Antibody Fv designs against a Caldibacillus debilis DUF2624 protein

The target is a DUF2624 domain-containing protein from Caldibacillus debilis, possibly a single domain of it.

Target sequence: MGFLENLIQMKLKTATGKDVMKISRAFELGINEAAAEKIAAYLRKNPVNILNHSDRLKLVKEISRIAGEQPAKKIYRILSELTR

Starting antibody Fv: VH: DVQLQESGPSLVKPSQTLSLTCSVTGDTSPDDVWSWIRKFPGNRLEYMGYVINPDNFGYNPSLKSRISITRDTSKNQYYLDLNSVTTEDTATYYCANTYDAYWGQGTLVTVSA VL: DIVLTQSPATLSVTPGNSVSLSCRASQSVRKFLHWYQQKSHESPRLLIKFASYLQSGIPSRFSGSGSGTDFTLSINSVETEDFGMYFCQQTFSFPPTFGGGTKLEIK

Predicted complex (target, then binder):
Amino acid sequence: MGFLENLIQMKLKTATGKDVMKISRAFELGINEAAAEKIAAYLRKNPVNILNHSDRLKLVKEISRIAGEQPAKKIYRILSELTR
Amino acid sequence: DVQLQESGPSLVKPSQTLSLTCSVTGDTSPDDVWSWIRKFPGNRLEYMGYVINPDNFGYNPSLKSRISITRDTSKNQYYLDLNSVTTEDTATYYCANTYDAYWGQGTLVTVSA
Amino acid sequence: DIVLTQSPATLSVTPGNSVSLSCRASQSVRKFLHWYQQKSHESPRLLIKFASYLQSGIPSRFSGSGSGTDFTLSINSVETEDFGMYFCQQTFSFPPTFGGGTKLEIK
């Protein structure tokens, strides 16, 4: 696992709505503050290993439920590219 | 948005400790990763190290334990200490945040007798 | 340490023309390569993250591509404000390392 990749993994365990909003703005995902906090709460409660394909699919499904299909598809593409 | 400002001496004598402060204002998180990076004469950039918290930090092996990076969360400040400097440590020193998206303006430190 | 080799060292261009800057890594960094611009007397400015993700506020004439060891920063229709130094950085292996830079200058 790479250096920055390890830092991202540690960050997921303590994710906040602010963290999700930063990612949403950086990648133009269009996630609102309420959805961002719900996604952050999911990440804190549900350990996600982004190197695990099943974990990525579960995360993306939850993002789709919370914030809609388009943000979820964008996040899936990003995670798939970073973990290849 | 986040603003970073380096401060400290511009001239340090050989064998002394170089101490710099990074003052941060704006929207920060306790989990942010704060880095020190320096640029030598001739445009070579070197990543010096990072701090998240007392249990999560890392230093470039090239600095051979001369380096310490610490934080004071109550002041929103991050510190660089570089021991036993030589003229080869003359550089512009930058602090930067998590993805190096926000950099300070940089401060030139000259090490000279 | 992973060595990043940037080429060319200097690139002279007439505004309006397009250019490509190369960064080659000594071993795979996957997509953990980033591009910075630094103008005289300024701090570095992040342009591209993770090889291809254009940062907010950066003009769309900038783009990045590559994975593994070979990476390219492209500037379509260079403007006068684009002149300066360009650095690549890898964050795959600690310590992060930077390339030696490409100077983009007016022809």

The site is mostly helical. It combines a hydrophobic surface (Phe3, Leu4, Leu7, Phe27, Ile78, Leu82) with charged residues (Glu5, Lys11, Lys18, Asp19, Lys22, Glu81). Numbering is sequential along each chain and follows no antibody scheme.

All structures are models, and all binding effects are predicted from them rather than measured. Each design is made from and compared with the template, the best design so far.

Design 1. With tyrosine in place of light-chain His34 in CDR-L1, the ranking stays about level. Histidine only grazes target Leu4, while tyrosine rests against it, but the closer contact brings no evident gain.

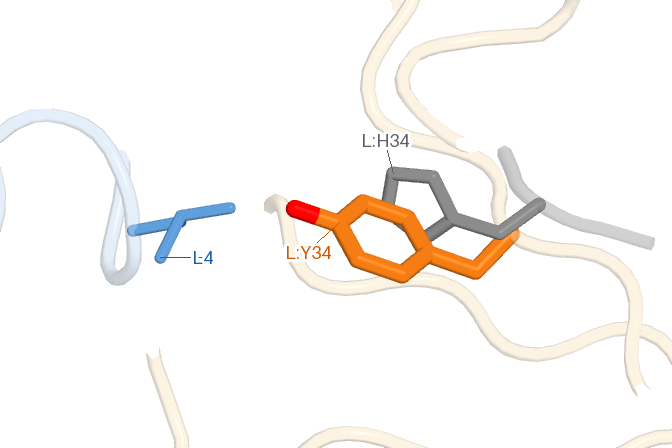
Tyrosine in place of light-chain His34 beside target Leu4, with the old side chain gray, the new one orange and target residues blue. The close-ups each come from a single predicted structure, whose polar contacts are dashed; the text follows the consensus of the predictions, so the two can differ.

Design 2. Glutamate in place of heavy-chain Tyr99 (CDR-H3) and alanine in place of light-chain Ser93 (CDR-L3) rank lower. The ring's contact with target Leu4 gives way to a salt bridge with target Lys11, which loses its hydrogen bond from heavy-chain Ser29. Alanine, like serine, only brushes target Phe3. The new charge pair may be poor compensation for hydrophobic contact.

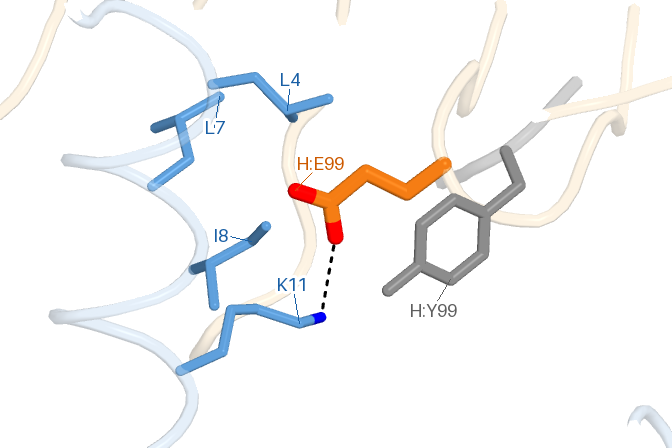
Glutamate in place of heavy-chain Tyr99, with target Leu4, Leu7, Ile8 and Lys11.

Design 3. Aspartate in place of heavy-chain Tyr50 in CDR-H2 is computed to be strongly unfavorable. Tyrosine lies against target Phe3, and the variant has no reliable binding pose. A short, charged side chain probably cannot cover this nonpolar surface and is costly to bury.

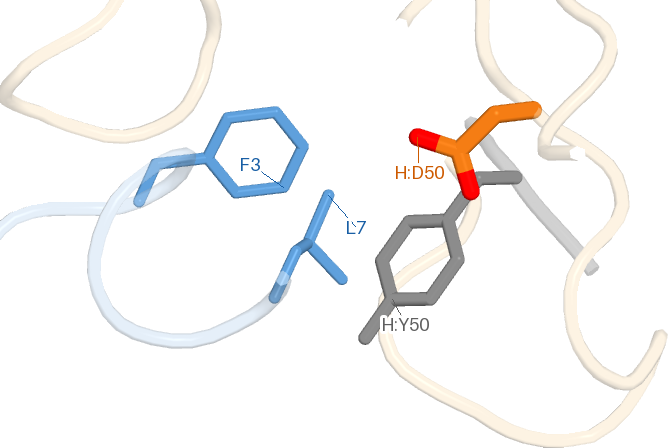
Aspartate in place of heavy-chain Tyr50, with target Phe3 and Leu7.

Design 4. With glutamine in place of heavy-chain Asp32 (CDR-H1) and tyrosine in place of light-chain Phe50 (CDR-L2), the modelled interface deteriorates sharply. Position 32 remains marginal to target Lys11, and the new ring still meets target Leu4, Phe27 and Leu82. Heavy-chain Ser29 loses its bond to Lys11, while light-chain Arg30 gains one to the target Thr83 backbone. These shifts hardly explain the drop, though a hydroxyl among hydrophobic residues or the lost negative charge could contribute.

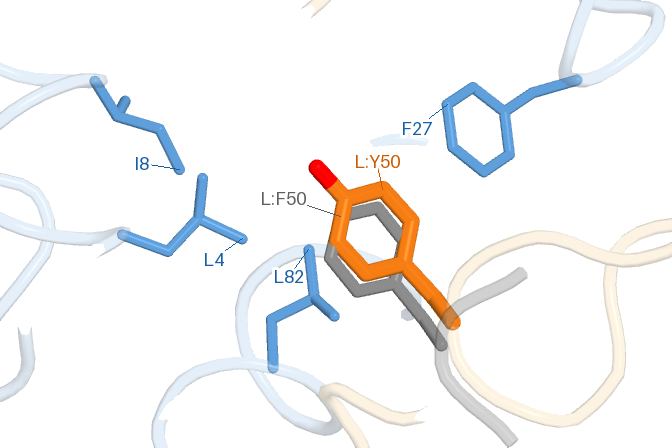
Tyrosine in place of light-chain Phe50, with target Leu4, Ile8, Phe27 and Leu82.

Design 5. Alanine in place of heavy-chain Ser29 in CDR-H1 is predicted to be harmless. Serine's hydrogen bond to target Lys11 disappears, leaving faint contact with that lysine and target Asp19. The bond appears dispensable, perhaps because heavy-chain Asp31 also pairs with Lys11.

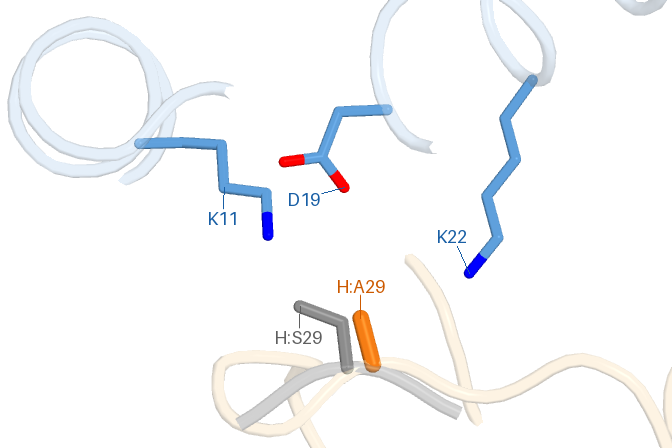
Alanine in place of heavy-chain Ser29, with target Lys11, Asp19 and Lys22.

Design 6. Three light-chain replacements, isoleucine in place of Phe50 and phenylalanine in place of Tyr53 (CDR-L2) with isoleucine in place of Phe94 (CDR-L3), rank far lower. In the template, Phe50 and Tyr53 flank target Phe27, Tyr53 hydrogen-bonds to target Glu81, and Phe94 meets target Phe3. The variant cannot be placed reliably. Losing the flat rings, the hydroxyl or both may be responsible.

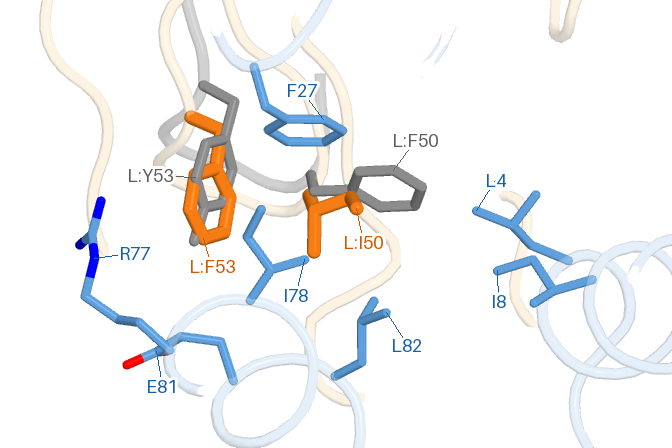
Isoleucine in place of light-chain Phe50 and phenylalanine in place of light-chain Tyr53, with target Leu4, Phe27, Ile78, Glu81 and Leu82.

Design 7. Tyrosine in place of heavy-chain Asp31 (CDR-H1) and leucine in place of light-chain Phe92 (CDR-L3) are computed to be roughly neutral. Aspartate's salt bridge to target Lys11 and hydrogen bond to target Thr14 give way to a ring lying against Thr14. Leucine loses contact with target Gly2 but keeps the backbone hydrogen bond to target Phe3, which needs no particular side chain.

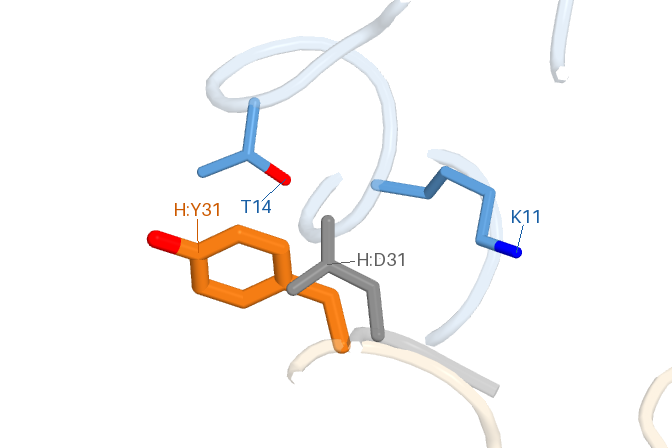
Tyrosine in place of heavy-chain Asp31, with target Lys11 and Thr14.

Design 8. Glutamate in place of heavy-chain Ile52 (CDR-H2), aspartate in place of light-chain Ser52 (CDR-L2) and tyrosine in place of light-chain Phe94 are predicted to be very harmful. Beforehand, Ile52 skims target Leu7 and Met10, Ser52 has no consistent partner, and Phe94 leans on target Phe3. No dependable pose emerges. Added polarity beside nonpolar target residues is a plausible cause, but no replacement can be singled out.

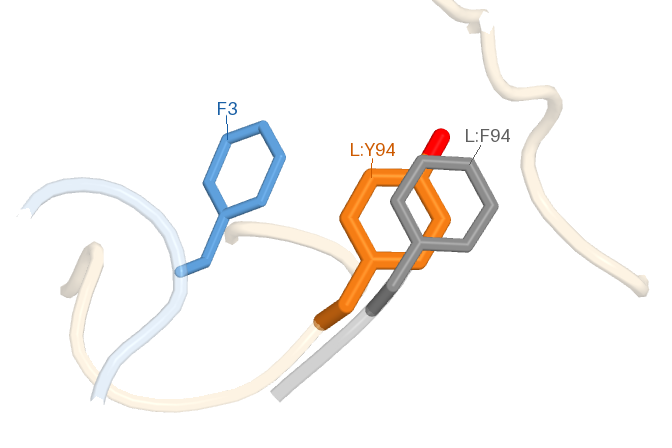
Tyrosine in place of light-chain Phe94, with target Phe3.

Design 9. With asparagine in place of heavy-chain Asp31, tryptophan in place of heavy-chain Tyr50 and phenylalanine in place of light-chain framework residue Lys49, the modelled interface improves. Asparagine trades the salt bridge for hydrogen bonds to target Lys11, Thr14 and Asp19. Tryptophan's larger ring covers target Leu7 as well as Phe3. Phenylalanine reaches target Ala26 and Phe27, where lysine had no steady partner. Wider hydrophobic coverage may account for the gain, and all three replacements enter the template.

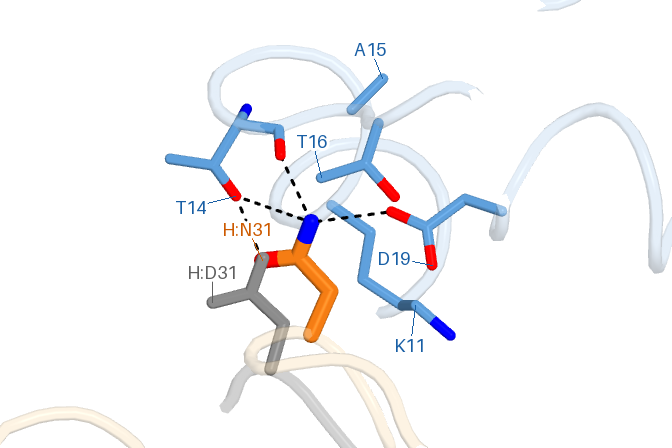
Asparagine in place of heavy-chain Asp31, with target Lys11, Thr14 and Asp19.

Design 10. Aspartate in place of heavy-chain Asn31 and glutamate in place of heavy-chain Asp100 (CDR-H3) rank higher. Asp31 regains its salt bridge to target Lys11, though it sits near the like charge of target Asp19. Asp100 had no lasting contact, whereas the longer glutamate reaches target Lys22 and forms a salt bridge. Heavy-chain Asp32 loses its own bridge to Lys22, and heavy-chain Tyr99 leaves target Leu4. Either new charge pair could be helping, and both replacements are carried forward.

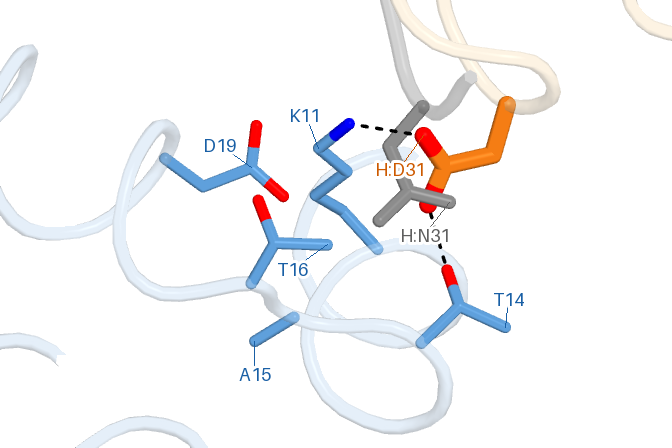
Aspartate in place of heavy-chain Asn31, with target Lys11, Thr14 and Asp19.

Design 11. Tyrosine in place of heavy-chain Ser29, valine in place of heavy-chain Trp50 and tryptophan in place of light-chain Arg30 (CDR-L1) are computed to be highly unfavorable. The pose becomes uncertain. The template's Arg30 forms a salt bridge with target Glu5, which tryptophan cannot do, and hydrogen-bonds to the target Leu82 backbone. Valine is probably too small to cover target Phe3 and Leu7, while Ser29's bond to target Lys11 seemed expendable earlier.

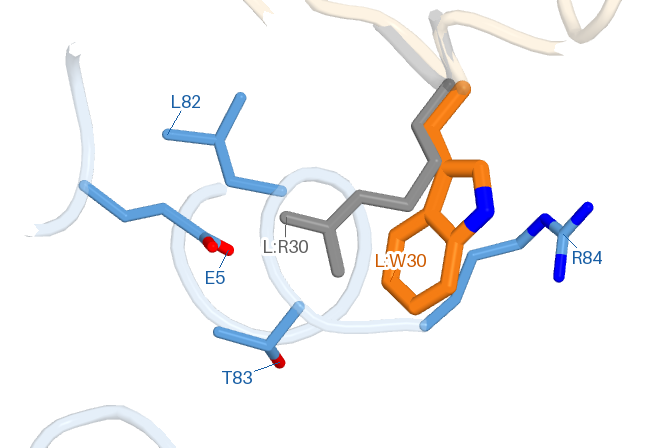
Tryptophan in place of light-chain Arg30, laid onto the earlier design's pose, with target Glu5, Leu82, Thr83 and Arg84.

Design 12. The modelled interface deteriorates with three light-chain replacements: tyrosine in place of Phe32 (CDR-L1), histidine in place of Phe49 and tyrosine in place of Phe50. The rings keep their partners, Tyr32 adds target Leu82 to Leu4 and Glu5, and His49 adds a hydrogen bond to the target Ala26 backbone. Lost contacts therefore do not explain the result. Each ring is more polar, which may suit this hydrophobic surface poorly.

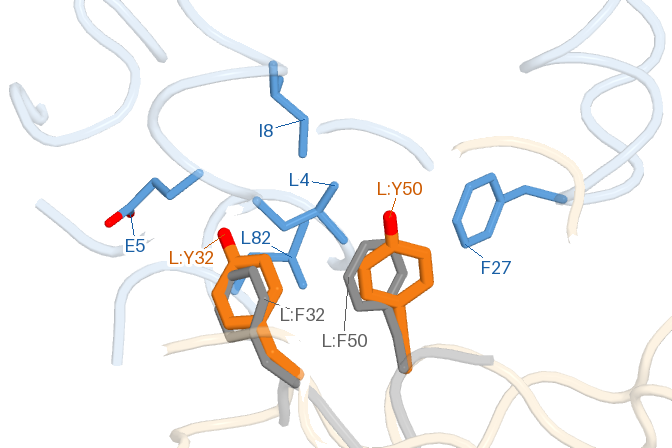
Tyrosines in place of light-chain Phe32 and Phe50, with target Leu4, Glu5, Phe27 and Leu82.

Design 13. Lysine in place of light-chain Phe49 ranks lower. It touches target Phe27 but loses target Ala26. This lone reversal supports a contribution from Phe49 itself, probably because a nonpolar ring fits here better than a flexible, charged side chain.

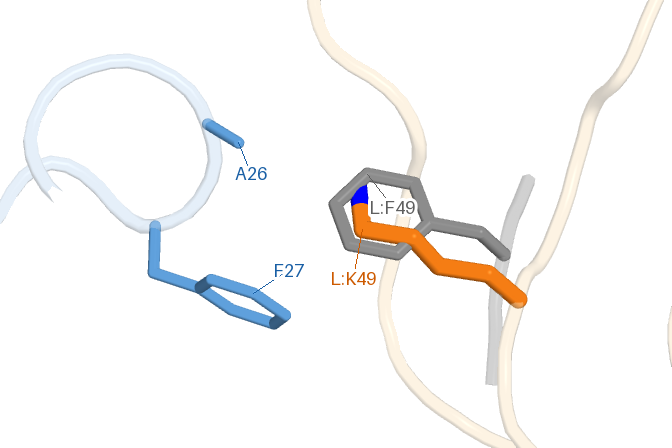
Lysine in place of light-chain Phe49, with target Ala26 and Phe27.

Design 14. In the light chain, leucine in place of Phe32, threonine in place of Phe49 and methionine in place of Ser93 are predicted to be severely harmful. Leucine keeps target Glu5 but loses target Leu4. Threonine makes no stable contact, and neighboring light-chain Phe50 loses target Phe27. Methionine, like serine, only skims target Phe3. The smaller side chains at 32 and 49 seem to leave hydrophobic surface uncovered.

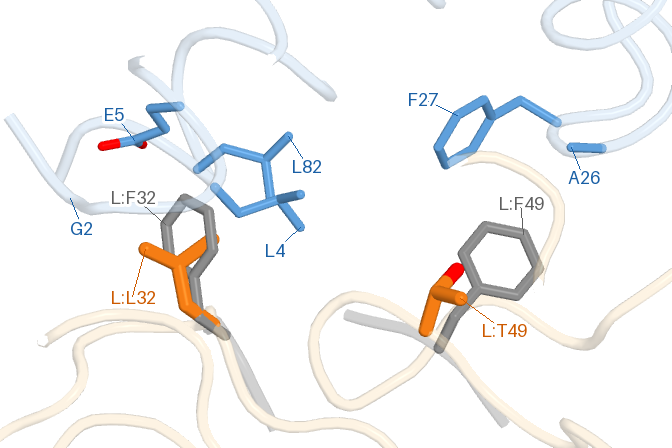
Leucine in place of light-chain Phe32 and threonine in place of light-chain Phe49, with target Leu4, Glu5, Ala26 and Phe27.

Design 15. Alanine in place of heavy-chain Tyr99 and valine in place of light-chain Tyr53 rank much lower. In this template, Tyr99 lies against target Leu7 and Lys11 and hydrogen-bonds to the Leu7 backbone. Tyr53 covers target Phe27 and Ile78 and bonds to target Glu81. The model finds no convincing pose, plausibly because neither small side chain offers a ring or a hydroxyl.

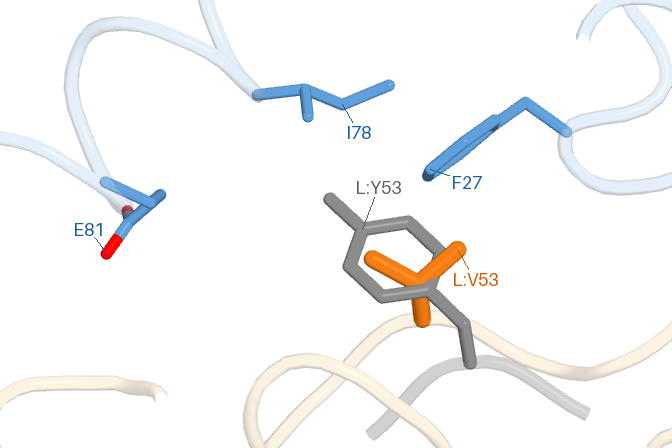
Valine in place of light-chain Tyr53, with target Phe27, Ile78 and Glu81.

Design 16. Threonine in place of heavy-chain Asp31 leaves the ranking essentially unchanged. It hydrogen-bonds to target Lys11, without aspartate's salt bridge or its bond to target Thr14. Relief from repulsion by target Asp19 may offset those losses.

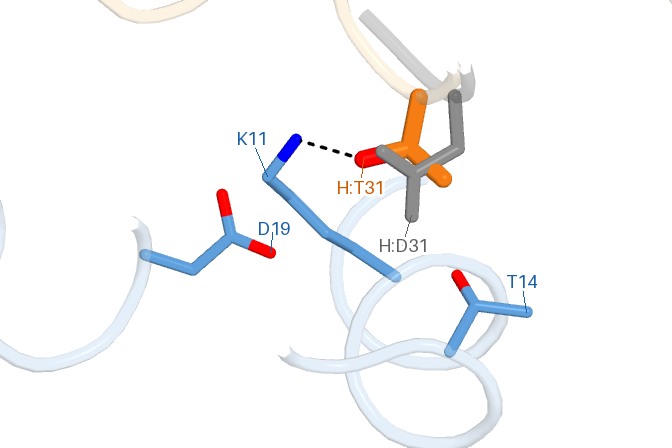
Threonine in place of heavy-chain Asp31, with target Lys11, Thr14 and Asp19.

Design 17. Histidine in place of light-chain Ser93 is predicted to be helpful. Both residues make only slight contact with target Phe3, although light-chain Arg30 now also rests against target Thr83. The contacts offer no clear explanation, so the effect may be indirect. His93 joins the template.

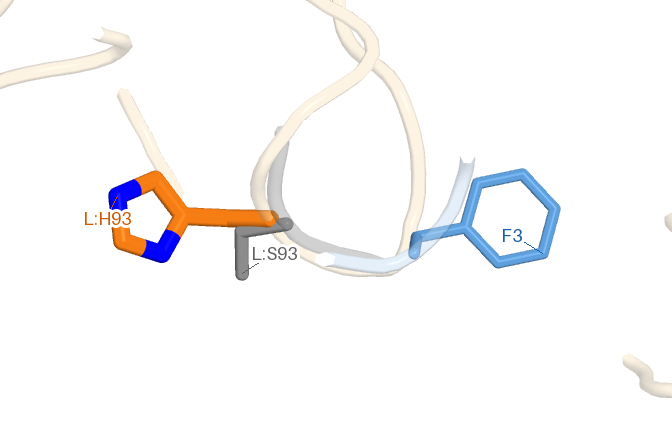
Histidine in place of light-chain Ser93, with target Phe3.

Design 18. With serine in place of heavy-chain Asp31, valine in place of light-chain Phe49 and asparagine in place of light-chain Phe50, the modelled interface deteriorates greatly. No trustworthy pose remains. Since position 31 tolerates threonine, the likelier cause is losing the adjacent rings that cover target Leu4, Ala26, Phe27 and Leu82.

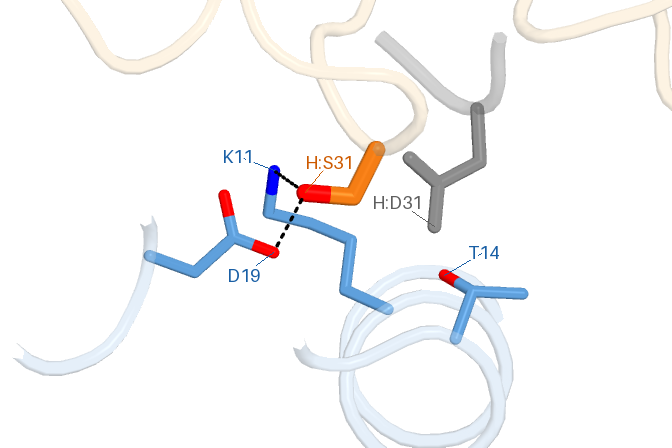
Serine in place of heavy-chain Asp31, with target Lys11, Thr14 and Asp19.

Design 17 is the best overall and ranks far higher than the start, with a confidently predicted interface. It differs by heavy-chain Trp50 and Glu100 and light-chain Phe49 and His93. The salt bridge from Glu100 to target Lys22 is not among its final contacts, so that residue's role remains uncertain.

Final sequence: VH: DVQLQESGPSLVKPSQTLSLTCSVTGDTSPDDVWSWIRKFPGNRLEYMGWVINPDNFGYNPSLKSRISITRDTSKNQYYLDLNSVTTEDTATYYCANTYEAYWGQGTLVTVSA VL: DIVLTQSPATLSVTPGNSVSLSCRASQSVRKFLHWYQQKSHESPRLLIFFASYLQSGIPSRFSGSGSGTDFTLSINSVETEDFGMYFCQQTFHFPPTFGGGTKLEIK

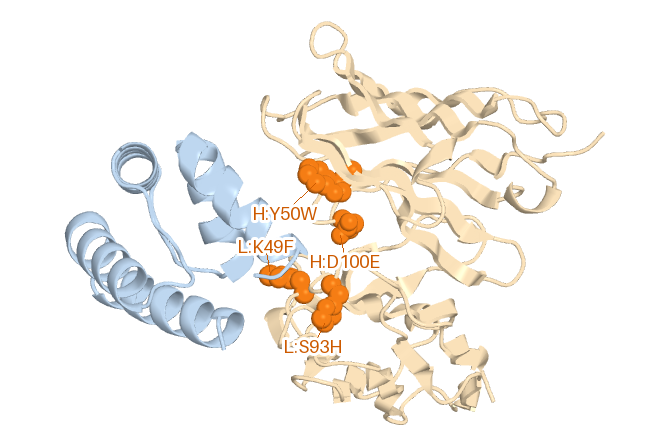
The whole final complex, with the target pale blue, the binder pale orange and side chains that differ from the start as orange spheres.

The predictions favor broad aromatic coverage of this target's hydrophobic surface. Heavy-chain Trp50 and light-chain Phe94 cover target Phe3, with the tryptophan extending to Leu7. Light-chain Phe32, Phe49, Phe50 and Tyr53 cover the area around target Leu4, Ala26, Phe27, Ile78 and Leu82. Designs that remove heavy-chain Tyr99 also fare worse. The evidence is most direct for position 50 of the heavy chain and position 49 of the light chain, as the other rings change only in combinations.

Around these rings, the favored design keeps light-chain Arg30 against target Glu5, acidic heavy-chain CDR-H1 residues against target Lys11 and Lys18, and backbone hydrogen bonds from light-chain Thr91 and Phe92 to target Leu4 and Phe3. Histidine is preferred to serine at light-chain 93 for unclear reasons, while heavy-chain 29 and 31 allow some latitude. The predictions argue against shrinking the main aromatic side chains, putting charges against the hydrophobic patches, or making the phenylalanines that cover them more polar, even when that adds a hydrogen bond.